The target is a PilT protein domain protein from bacteria.

Target sequence: MDVVVDTNVVVSGLLFKGLPGRIVSLWKQRDIIPYVTREIVDEYIRVLTYPKFQLSGLEIEYLVYQEILPYVEIVKPLTRVHVVHDDPADDMFLHCALAGQVKTIISGDKHLLDVQAYKSISILDPADFLQKFSG

Starting nanobody, numbered sequentially along the chain: EVQLQESGGGLVQAGGSLRLSCAASGSISSVLFSGWYRQAPGKQREVVAVIFSDGITGYVDSVKGRFTISRDNAKNTVYLQMNSLKPEDTAVYYCNVRPPDGDFSKEWGKGTLVTVSS

All structures and binding outcomes here are computed predictions, not measurements.

## Round 1

Problem: Does Phe33→Tyr + Phe52→Arg + Asp101→Lys make this nanobody a better predicted binder?

Solution: No, a far worse one. In the starting design, our running best, Phe33 of CDR1 packs against target Glu59, Tyr62 and Leu63, Phe52 of CDR2 against target Glu59 and Tyr62, and Asp101 of CDR3 against target Lys17. The variant has no reliable placement. Adding polarity at the helix and a positive charge beside a target lysine could both be costly.

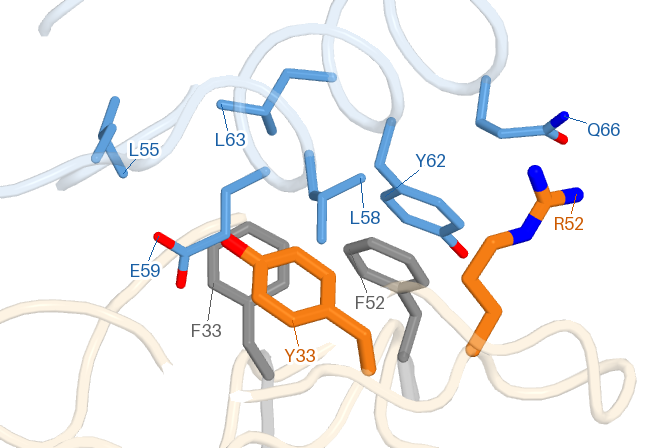
Phe33→Tyr + Phe52→Arg near target Glu59, Tyr62 and Leu63, with old side chains gray, new ones orange and target residues blue. Each close-up shows one of several predicted models, with close polar atoms joined by dashes; the text follows the consensus of the predictions, so the two can differ.

## Round 2

Problem: In the model, does Ser53→Phe + Tyr59→Ile + Lys106→Ile tighten or loosen the complex?

Solution: It loosens the modelled complex greatly. The binder's Ser53 and Tyr59, in CDR2, only graze target Tyr62 and Leu58, respectively, while Lys106 in CDR3 hydrogen-bonds through its backbone to target Gln54. Branched isoleucine might disturb that backbone, but the variant docks too uncertainly to tell.

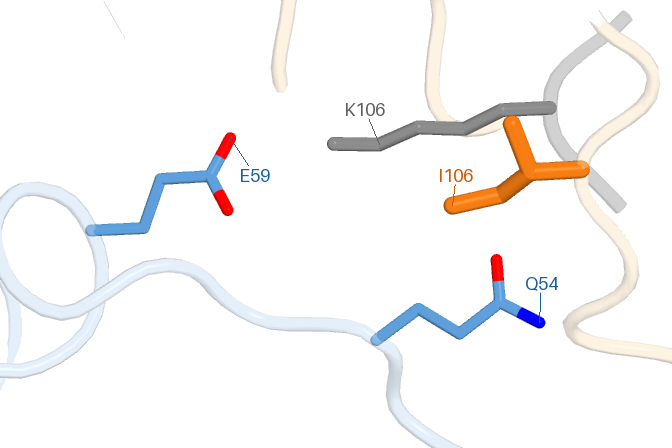
Lys106→Ile near target Gln54 and Glu59.

## Round 3

Problem: Would you expect Gly58→Lys + Arg98→Lys to push the predicted affinity up or down?

Solution: Neither direction, it seems, so the edits are not kept. In CDR2, Lys58 packs against target Leu58, which glycine only brushed. In CDR3, Lys98 rests on target Leu15, where arginine lightly touched Leu15, Phe53 and Gln54. The binder's Phe33 trades target Leu63 for Leu55. Contacts shift without a net benefit.

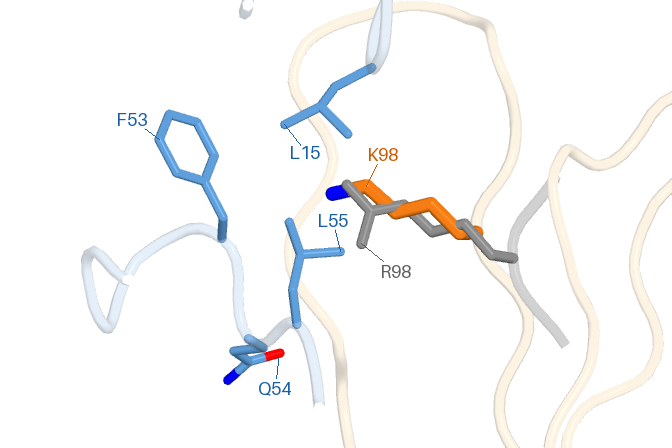
Arg98→Lys near target Leu15, Phe53 and Gln54.

## Round 4

Problem: Would Phe52→Tyr + Ile56→Val + Ser105→Ile hurt how this binder sticks to the target in the model?

Solution: Yes, it's predicted to hurt. The edits add a hydroxyl to the ring lying on target Glu59 and Tyr62, shorten the CDR2 side chain against target Gln66, and put a greasy CDR3 group near polar target Gln54. No dependable arrangement emerges, so the responsible edit is unknown.

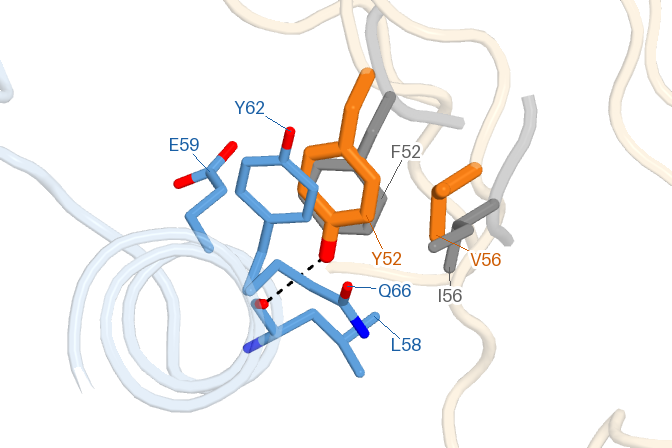
Phe52→Tyr + Ile56→Val near target Glu59, Tyr62 and Gln66.

## Round 5

Problem: Statement: Asp54→Glu + Gly58→Asn would impair predicted recognition of the target. True?

Solution: True, predicted recognition is impaired, and the binding position becomes uncertain. The binder's Asp54, in CDR2, packs against target Tyr62 and hydrogen-bonds to it. Glutamate keeps the charge but may overshoot that partner. Since binder position 58 accepts lysine in round 3, the longer acid is the likelier cause.

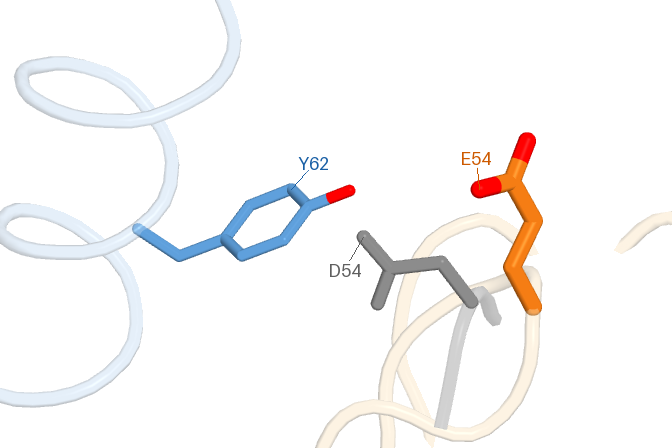
Asp54→Glu beside target Tyr62.

## Round 6

Problem: Does Arg98→Lys + Phe104→Ser make a better predicted binder?

Solution: No, a much worse one, with no convincing fit. Phe104 in CDR3 lies against target Leu15, Phe16 and Phe53, a hydrophobic patch that small, polar serine cannot cover. Arg98→Lys is tolerated in round 3, so suspicion falls on the lost ring.

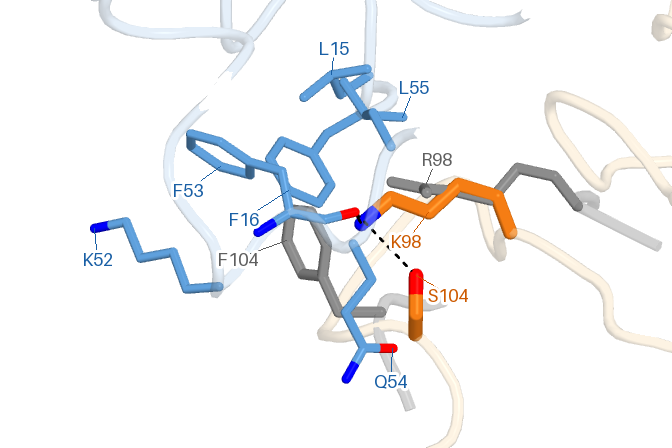
Arg98→Lys + Phe104→Ser near target Leu15, Phe16 and Phe53.

## Round 7

Problem: In the model, does Ile56→Arg + Phe104→Tyr tighten or loosen the complex?

Solution: It loosens the modelled complex sharply, leaving the binder's location unresolved. Tyrosine keeps the ring but brings a hydroxyl to the oily patch at target Phe16 and Phe53. Arginine replaces compact packing on target Gln66 with a long, charged chain. Either could explain the loss.

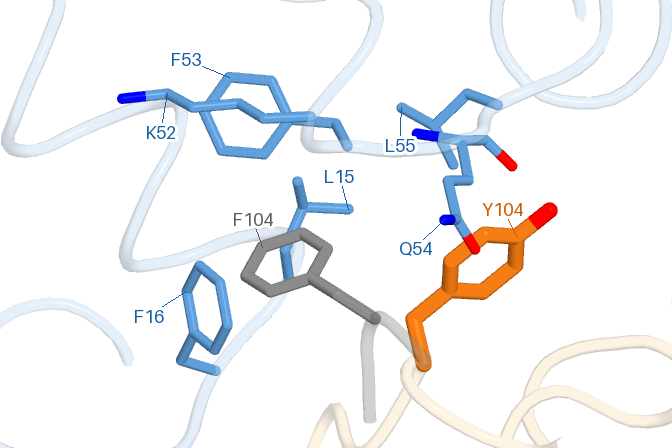
Phe104→Tyr, laid onto the earlier design's pose, near target Leu15, Phe16 and Phe53.

## Round 8

Problem: In your opinion, does Ile56→Arg + Arg98→Val + Gly102→Tyr push the predicted affinity up or down?

Solution: Down, by a wide margin, with no trustworthy predicted pose. Arginine again replaces the binder's contact with target Gln66, and valine lacks the reach of Arg98. Gly102 in CDR3 skims target Leu15 and Phe16, where a bulky ring might crowd the loop.

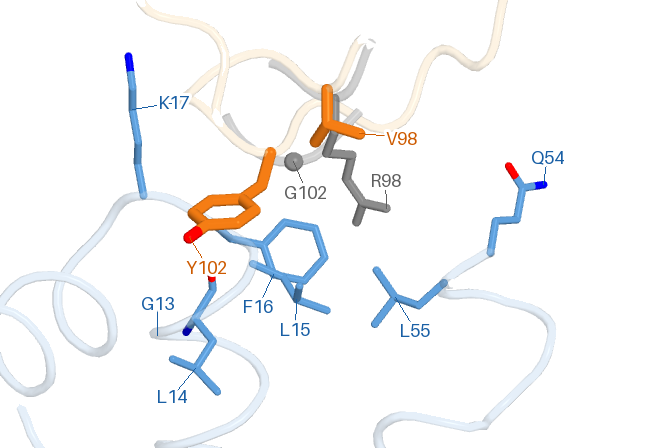
Arg98→Val + Gly102→Tyr, laid onto the earlier design's pose, near target Leu15, Phe16 and Gln54.

## Round 9

Problem: Would Val50→Thr + Asp54→Trp hurt the binder's modelled hold on the target?

Solution: Yes, it's predicted to hurt badly, and the model cannot place the variant with assurance. Val50 in CDR2 packs against target Leu58 and Glu59; threonine is similarly shaped but more polar. Tryptophan removes the carboxylate facing target Tyr62. Together with round 5, this suggests that a short acid suits binder position 54.

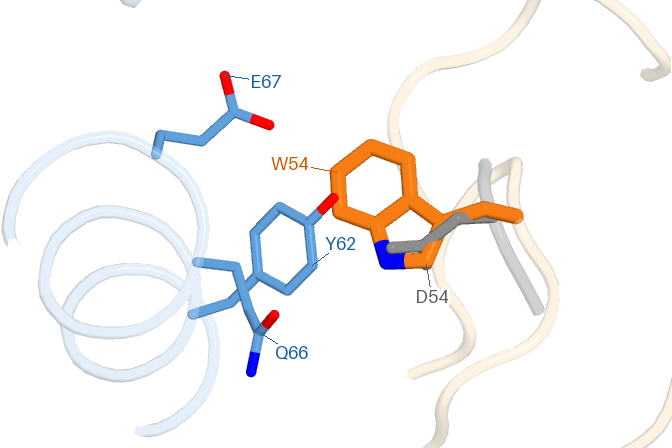
Asp54→Trp, laid onto the earlier design's pose, near target Tyr62, Gln66 and Glu67.

## Round 10

Problem: Statement: Asp101→Met + Phe104→Gly would impair predicted recognition. True?

Solution: True, predicted recognition suffers severely, and no clear binding mode remains. Methionine removes the negative charge beside target Lys17, and glycine leaves no side chain to cover target Leu15, Phe16 and Phe53. As in round 6, lost hydrophobic packing is a plausible cause.

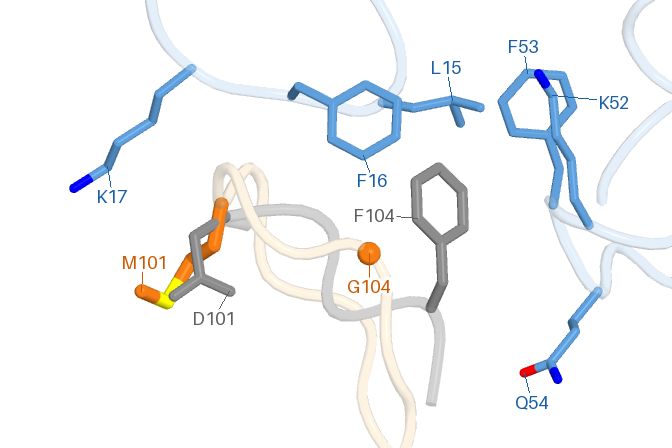
Asp101→Met + Phe104→Gly near target Phe16, Lys17 and Phe53.

## Round 11

Problem: Does Ile56→Leu + Ser105→Asn make a better predicted binder?

Solution: No, it's about the same, and the running best stands. Leu56 keeps the contact with target Gln66 and also reaches Tyr62, while Asn105 gives up serine's faint touch on target Gln54. Binder position 56 apparently accepts another aliphatic side chain of the same size.

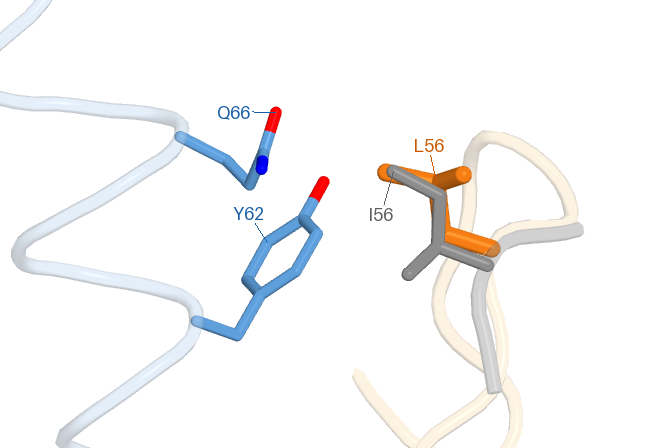
Ile56→Leu beside target Tyr62 and Gln66.

## Round 12

Problem: In the model, does Tyr59→Ile + Arg98→Lys + Phe104→Val tighten or loosen the complex?

Solution: It loosens the modelled complex, whose geometry becomes doubtful. Valine is hydrophobic but perhaps too small to span target Leu15, Phe16 and Phe53. Tyr59→Ile, near target Leu58, also appears in the setback of round 2 and may contribute.

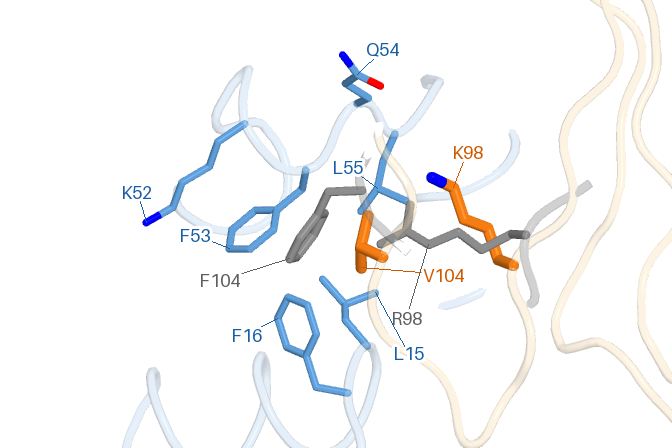
Arg98→Lys + Phe104→Val near target Leu15, Phe16 and Phe53.

## Round 13

Problem: Which way would you say Leu32→Tyr + Asp101→Gln + Lys106→Pro moves the predicted affinity?

Solution: Down. In CDR1, Leu32 only brushes target Leu14, whereas Tyr32 hydrogen-bonds to its backbone and packs against target Leu14, Leu15 and Leu63. However, Gln101 has little contact with target Lys17, and Pro106, which has no backbone NH, rests on target Gln54 without the hydrogen bond. These polar losses may outweigh the added packing.

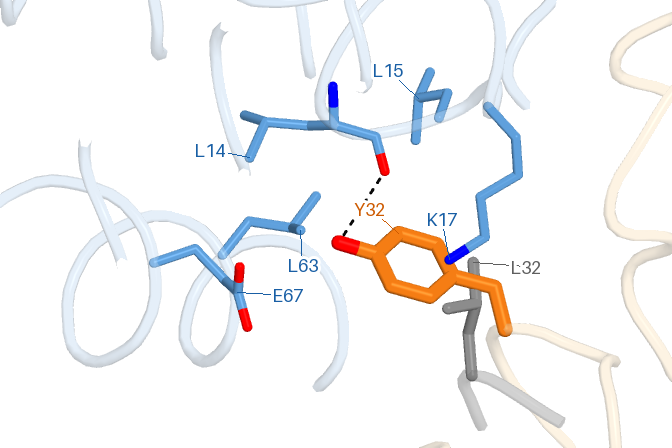
Leu32→Tyr near target Leu14, Leu15 and Leu63.

## Round 14

Problem: Would Phe52→Ser + Pro100→Ser + Asp103→Ser hurt how the binder sticks in the model?

Solution: No, it's predicted to help, and this variant becomes the running best. Ser52 keeps the contact with target Tyr62 but lets go of Glu59. In CDR3, Ser100 grazes target Phe16 as well as the Leu15 and Lys17 that proline touched, and position 103 still has no lasting contact.

Elsewhere, the binder's Arg98 now packs against target Leu55 and hydrogen-bonds to the backbone of target Phe53 and Gln54. Yet framework Tyr37 loses its hydrogen bond to target Glu59, and binder Asp54 nears the like-charged target Glu67. The contacts do not clearly explain the gain; less bulk and a freer CDR3 may let the binder settle differently.

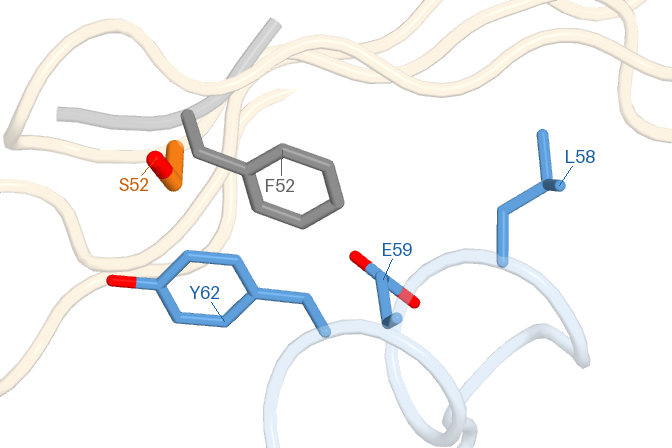
Phe52→Ser near target Leu58, Glu59 and Tyr62.

## Round 15

Problem: Statement: adding Arg98→Lys + Gly102→Asp to the new running best would impair predicted recognition. True?

Solution: Not true; predicted recognition improves, and both edits are carried forward. Lys98 keeps the hydrogen bond to the backbone of target Phe53 but drops arginine's contacts with Gln54 and Leu55. Asp102 only skims target Phe16, where glycine also brushed Leu15. These thinner contacts do not account for the improvement, and neither edit can be credited alone.

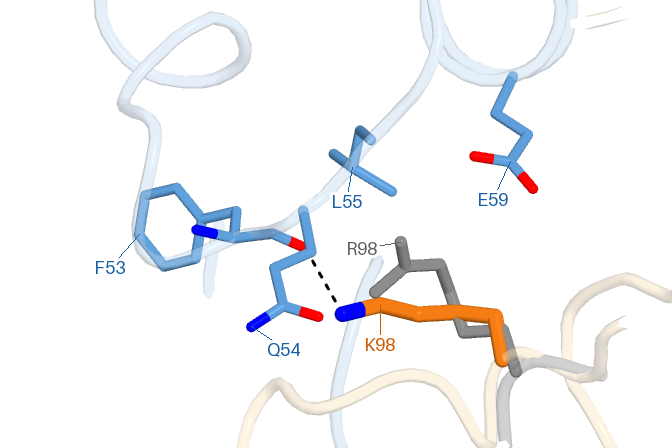
Arg98→Lys near target Phe53, Gln54 and Leu55.

## Round 16

Problem: Does Ser52→Leu + Ser100→Gln + Phe104→Glu make a better predicted binder?

Solution: No, a far worse one, so it is discarded. Leu52 still packs against target Tyr62. Gln100 hydrogen-bonds to the backbone of target Leu14 and leans on Phe16. Glu104 keeps target Phe16 and forms a salt bridge with target Lys52, but loses Phe53.

The binder's Tyr37 regains its bond to target Glu59, while Phe33 trades target Tyr62 and Leu63 for Leu55, and Asp54 loses its bond to target Tyr62. The new polar links seem to be poor compensation for the aromatic packing and the hold on the helix.

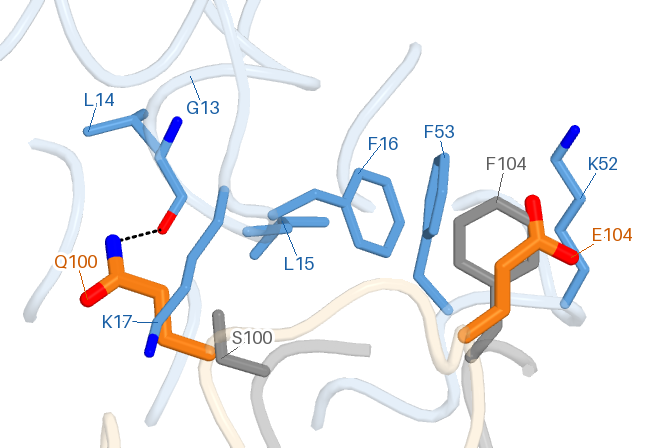
Ser100→Gln + Phe104→Glu near target Leu14, Phe16, Lys52 and Phe53.

## The overall best

The design from round 15 is best, carrying Phe52→Ser + Arg98→Lys + Pro100→Ser + Gly102→Asp + Asp103→Ser. It is predicted to bind far better than the start, with a confidently modelled interface.

Final sequence: EVQLQESGGGLVQAGGSLRLSCAASGSISSVLFSGWYRQAPGKQREVVAVISSDGITGYVDSVKGRFTISRDNAKNTVYLQMNSLKPEDTAVYYCNVKPSDDSFSKEWGKGTLVTVSS

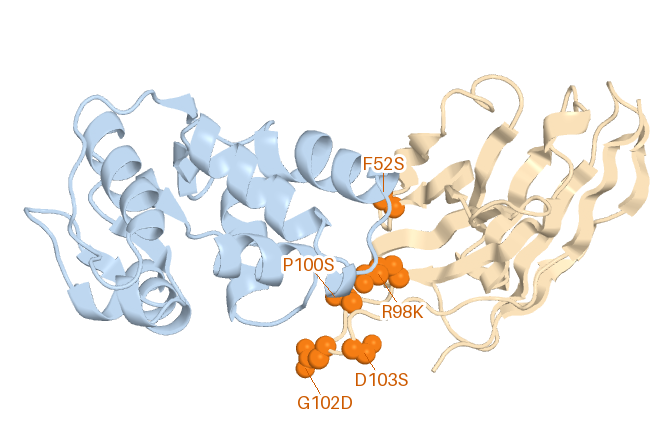
The whole final complex, with the target pale blue, the binder pale orange and side chains that differ from the start as orange spheres.

## What this target wants

On the target helix bearing Leu58, Glu59, Tyr62 and Leu63, the predictions favor nonpolar packing from binder Phe33, Val47, Val50 and an isoleucine or leucine at 56. Target Tyr62 is also met by a small Ser52 and a short, hydrogen-bonding Asp54.

At the target's hydrophobic patch, they favor binder Phe104 against Phe16 and Phe53, with binder Leu32 on Leu15. Along the neighboring target loop, binder Lys98 bonds to the backbone of Phe53, while binder Lys106 hydrogen-bonds to Gln54 and forms a salt bridge with target Glu59.

The predictions argue against replacing the binder's Phe104, Asp101 or Lys106, enlarging Asp54, or putting arginine at 56, although each of these is tested only alongside other edits. They also caution against judging an edit by its new contacts without asking which established ones are lost.